# Redesigning a minibinder against a HEPN domain protein

The target is a HEPN domain-containing protein from Alphaproteobacteria.

Target sequence: MFFVNQENRANYYKYLARMNYEAALAADDVIGQWPGYNISAPPPVMVLCAQCVELSLKSYLLDKCVPEIVVRKLGHKLQEAWSACMDAGASPETLDVEILKIIEDLLVSGRLRYGDKSELGRTPVFGPLQELCQACLKLCGAPEASDIIG

Starting binder: GPKLPYLEREEIEYYREAARQGFDALEVLYEHKREEFRREGESEEELERFMRRSFGKRFERLLERRRQ

Nothing here was tested at the bench: every structure and every effect on binding is a model's prediction.

## Round 1: P5A and L29V

The binder's P5, in a loop, makes a backbone hydrogen bond with target V125, and its L29, in helix 2, rests against target I39. Would skipping P5A and L29V mean missing a better binder?

No, predicted binding declines, so the starting design remains the baseline, our best so far. Both contacts survive and offer little explanation, though losing proline's rigidity or leucine's reach might matter.

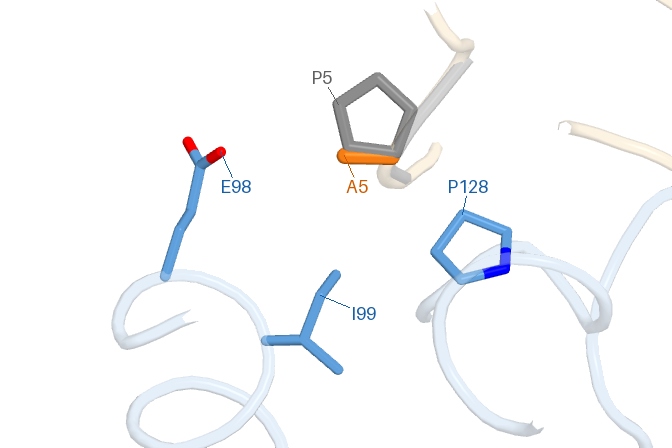
P5A near target E98, I99 and P128, with the old side chain gray, the new one orange and target residues blue. Each close-up shows one of several predicted models, with close polar atoms joined by dashes; a bond that most other predictions lack is treated as absent in the text.

## Round 2: E8W and L26T

On the binder's strand, E8 forms a salt bridge with target R122. In helix 2, L26 touches target I39. Are E8W and L26T a good idea?

Yes, predicted affinity rises, and both enter the baseline. W8 lies across target L120, G121 and R122, while T26 hydrogen-bonds to target N38. Binder P5 gains contacts as K3 loses its salt bridges. Either replacement could be responsible for the gain.

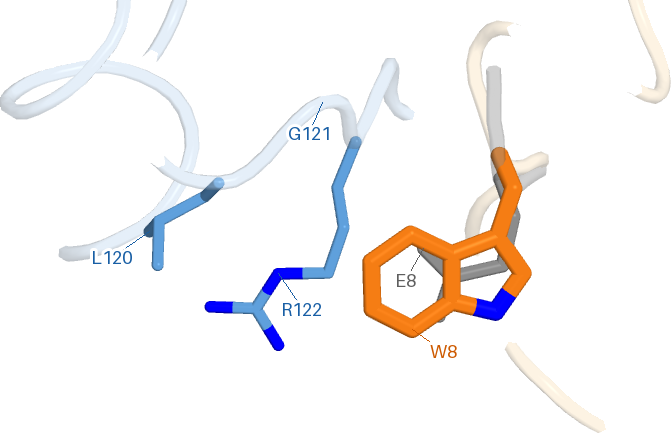
E8W with target L120, G121 and R122.

## Round 3: P5K and R9Q

Binder P5 now nestles against target E98, I99 and P128. R9, in helix 1, bonds to target G121 through its backbone and sits near the like-charged target R111. Should P5K and R9Q be avoided?

As a pair, yes: modelled binding drops. Yet K5 forms salt bridges with target D96 and E98, and Q9 hydrogen-bonds to R111. Lost packing elsewhere, including binder I12 against target I39, may outweigh these gains.

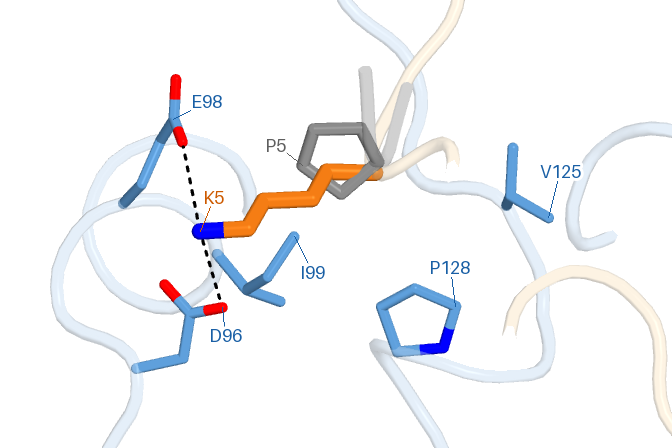
P5K with target D96, E98, I99, V125 and P128.

## Round 4: Y15F and R61Q

Binder Y15, in helix 1, leans on target I39, and R61, in helix 4, on target Q33. Do Y15F and R61Q make a better binder?

No, a far worse one by prediction. F15 still meets I39, but Q61 has no lasting partner, and binder D24 and T26 each lose hydrogen bonding to target N38. Tyrosine's hydroxyl may help organize this region, though the replacements aren't separated.

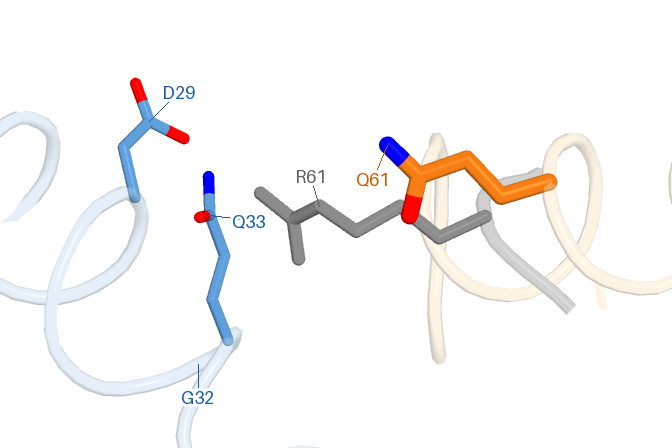
R61Q with target D29, G32 and Q33.

## Round 5: L7Q and I12V

The binder's strand residue L7 touches target I39 and V125 and pairs with the backbone of target T123. I12, in helix 1, contacts I39 and T123. Would we miss anything by dropping L7Q and I12V?

No, computed binding weakens. Q7 keeps the backbone pairing and V125, but neither new residue holds I39. A polar glutamine and a shorter valine probably cover that greasy side chain poorly.

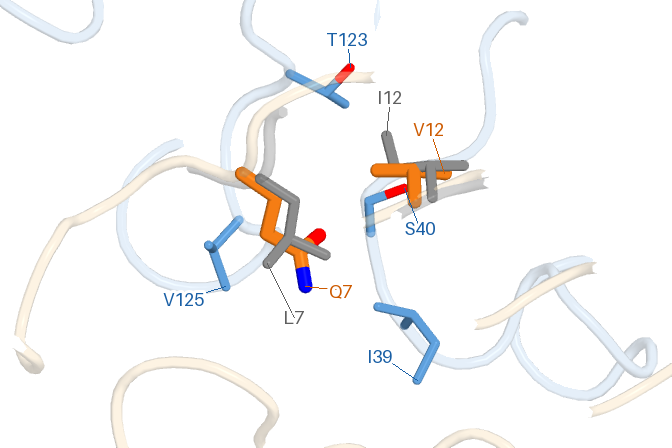
L7Q and I12V with target I39, S40, T123 and V125.

## Round 6: K3V, P5K and T26L

The binder's loop residue K3 has no stable partner, P5 sits against target E98, I99 and P128, and T26 hydrogen-bonds to target N38. Good idea or bad to make K3V, P5K and T26L?

Good: predicted affinity rises, and all three join the baseline. V3 takes over the P128 contact, K5 bridges to target D96 and E98, and L26 regains target I39. P5K also appears in round 3's losing pair, so its companions seem to matter.

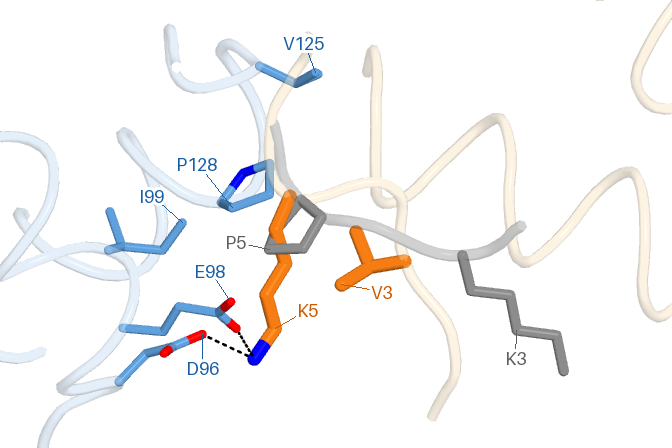
P5K and K3V with target D96, E98, I99, V125 and P128.

## Round 7: R16K, D24L and L29M

Binder R16, in helix 1, lies along target G36 and Y37, hydrogen-bonding to the G36 backbone. The binder's loop residue D24 bonds to target N38, and its L29 touches target I39. Should we steer clear of R16K, D24L and L29M?

Yes, predicted binding falls. M29 keeps I39, but L24 loses N38 and K16 merely touches G36. Lysine may be a poor substitute for arginine's broad, hydrogen-bonding tip.

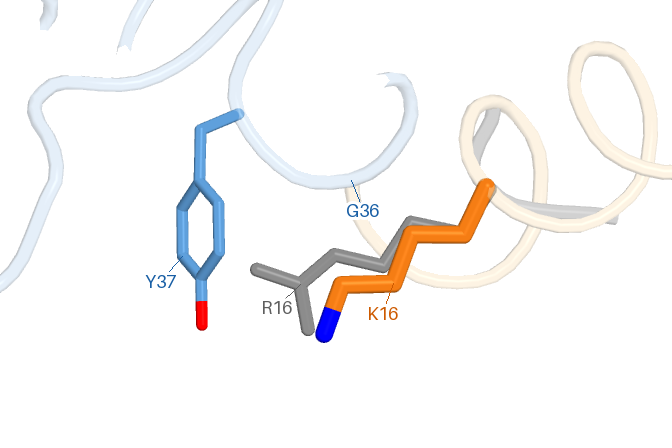
R16K with target G36 and Y37.

## Round 8: A25P and R61A

Binder A25, in helix 2, only grazes target G36, N38 and I39. R61 touches target Q33 and forms a salt bridge with target D29. Do A25P and R61A improve the binder?

No, its predicted binding is about the same, and the baseline stays. P25 settles against target P35 and I39, while A61 loses the bridge. Either R61 is dispensable, which would point to Y15F in round 4, or the effects cancel.

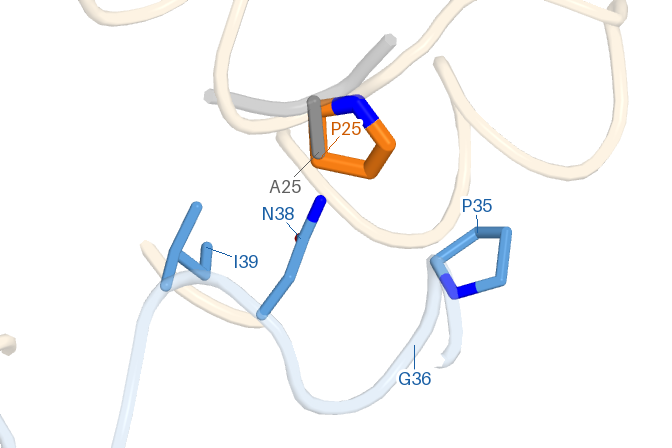
A25P with target P35, G36, N38 and I39.

## Round 9: R16N and D24E

Binder R16 holds target G36 and Y37, and D24 hydrogen-bonds to target N38. Would leaving out R16N and D24E cost us a better binder?

No, modelled binding declines. N16 loses Y37 and the hydrogen bond to G36, and E24 only brushes N38. Asparagine is probably too short for arginine's job, but as in round 7, both positions change together.

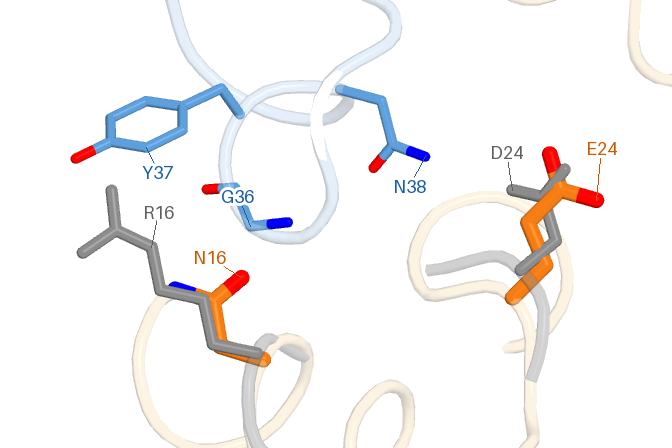
R16N and D24E with target G36, Y37 and N38.

## Round 10: R9H, R58S and R61A

Binder R9 bonds to the target G121 backbone. In helix 4, R58 bridges to target D28 and bonds to the backbone of target N38 and S40, while R61 bridges to target D29. Are R9H, R58S and R61A good or bad for binding?

Neither, really: predicted binding holds steady, and none is kept. H9 preserves the backbone bond, but both salt bridges vanish. They may be worth little because water competes for exposed charges.

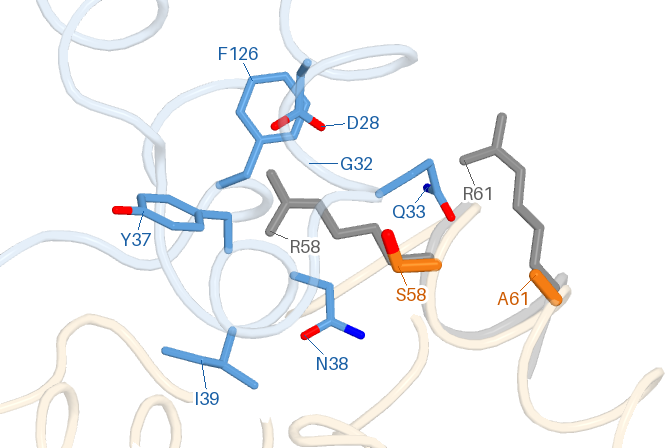
R58S and R61A with target D28, G32, Q33, Y37, N38, I39 and F126.

## Round 11: K5V, R9N and A25L

Binder K5 pairs with target D96 and E98, R9 bonds to target G121, and A25 skims the target loop around I39. Are K5V, R9N and A25L best avoided?

Yes, predicted binding drops sharply. N9 adds hydrogen bonds to target D116, S118 and T123, and L25 meets target G36 and I39, but V5 cannot form salt bridges. Losing that charge is a plausible cause, though not an isolated one.

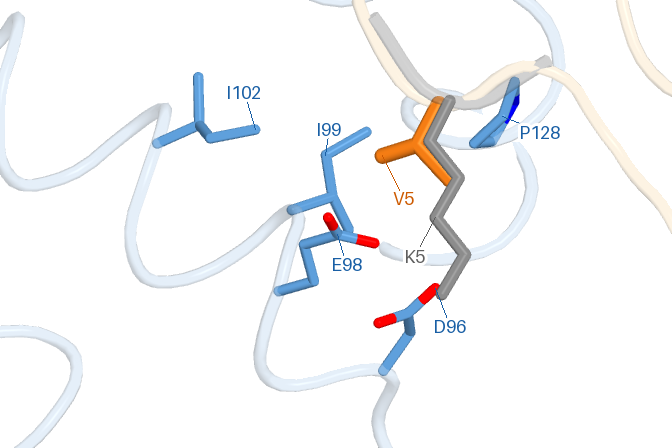
K5V with target D96, E98, I99, I102 and P128.

## Round 12: L26K, S54G and K57R

Binder L26 contacts target N38 and I39. S54, in helix 3, makes a backbone bond with target G127, and K57, in helix 4, bridges to target D29. Do L26K, S54G and K57R yield a better binder?

No, a much worse one is predicted. The G127 and D29 links persist, but K26 leaves I39, and binder F55 loses target V125. A charge beside the hydrophobic patch, or a helix loosened by glycine, could be to blame.

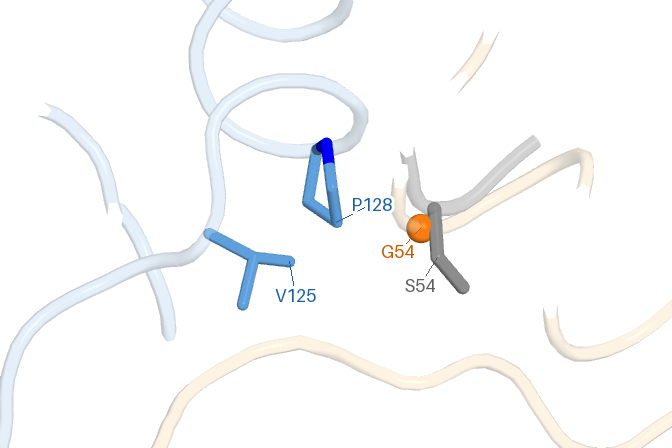
S54G with target V125 and P128.

## Round 13: K5R and S54N

Binder K5 bridges to target D96 and E98, and S54 bonds to the target G127 backbone. Would we regret passing on K5R and S54N?

No, computed binding falls steeply. R5 and N54 retain all those links, so the contacts don't explain it. With both S54 replacements appearing in large losses, serine may suit the local geometry.

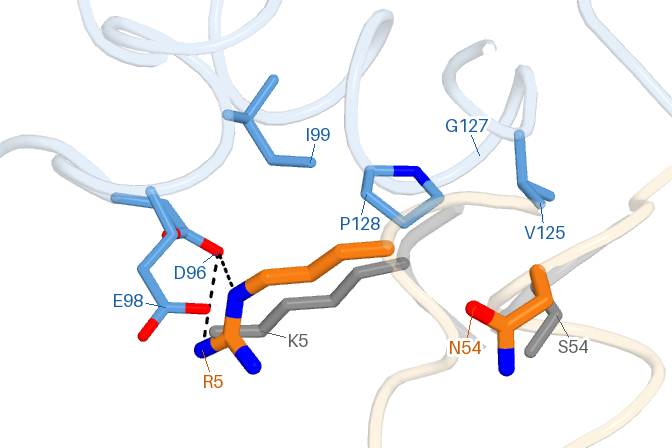
K5R and S54N with target D96, E98, I99, V125, G127 and P128.

## Round 14: R53Y and K57N

Binder R53, in helix 3, forms a salt bridge with target E131, as K57 does with target D29. Are R53Y and K57N a good idea?

No, predicted affinity plunges. Y53 hardly reaches E131, and N57 has no lasting contact. At least one of these charge pairs probably matters more than those removed in round 10.

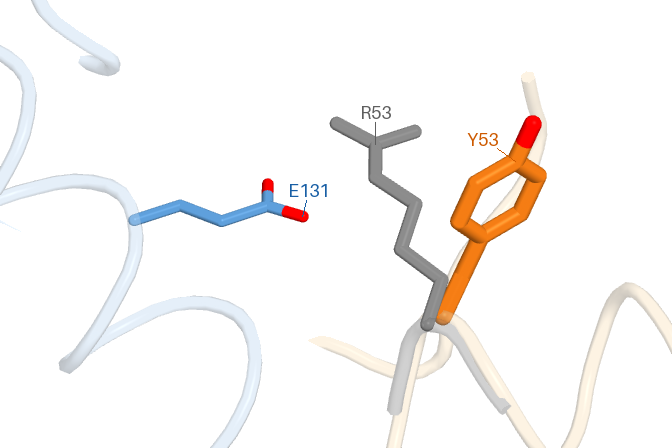
R53Y with target E131.

## Round 15: R9T and D24H

Binder R9 makes its backbone bond with target G121, and D24 hydrogen-bonds to target N38. Should R9T and D24H be avoided?

Not necessarily; they are predicted to be neutral, and the baseline stands. T9 keeps G121 and adds target L120, while H24 gives up the N38 bond. Unless T9 compensates, that bond looks expendable, making R16 the likelier culprit in rounds 7 and 9.

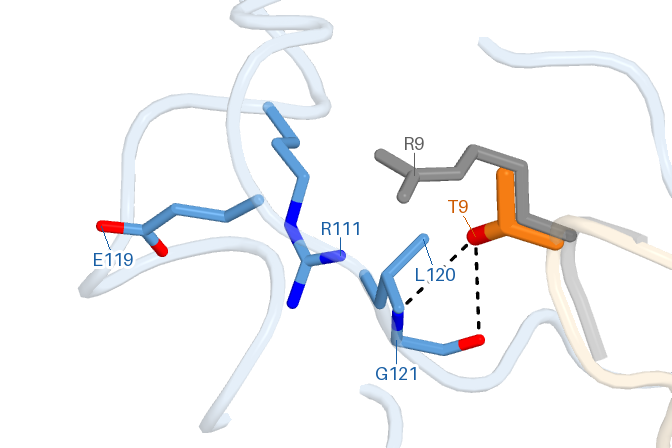
R9T with target R111, E119, L120 and G121.

## Round 16: W8T and L26V

Binder W8 lies against target G121 and R122, and L26 contacts target N38 and I39. Do W8T and L26V make this a better binder?

Yes, predicted binding improves, and both are kept. T8 only grazes G121, V26 rests against N38, and binder R58 gains target F126. The contacts don't readily explain the gain, though threonine's preference for strands might help.

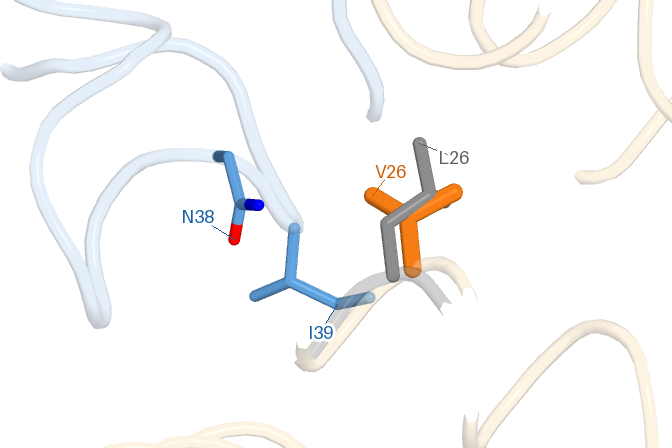
L26V with target N38 and I39.

## What this target wants

The best design comes from round 16 and differs from the start by K3V, P5K, E8T and L26V. It is predicted to bind far better, with a confidently modelled interface.

Final binder: GPVLKYLTREEIEYYREAARQGFDAVEVLYEHKREEFRREGESEEELERFMRRSFGKRFERLLERRRQ

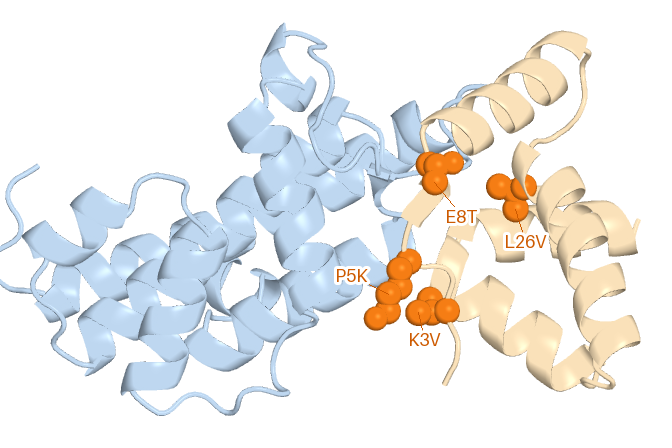
The final complex, with the target pale blue, the binder pale orange and side chains that differ from the start as orange spheres.

The predictions favor backbone pairing of binder positions 5, 7 and 9 with target V125, T123 and G121, plus hydrophobic cover for target I39 from binder L7, I12, Y15, L29 and F55. They favor arginine at binder 16, against target G36 and Y37, and serine at 54, beside target G127.

Positive charges suit the target's acidic spots: binder K5 for D96 and E98, R53 for E131, and K57 for D29. The best design pairs K5 with V3 against target P128, and has compact, uncharged side chains at 8 and 26. Binder positions 9, 24, 58 and 61 tolerate some replacements.

The predictions argue against shrinking or adding polarity to the cover over target I39, putting a charge at binder 26, removing Y15's hydroxyl, or assuming that lysine and arginine are interchangeable. Every round changes several residues, so these preferences for individual positions remain inferences.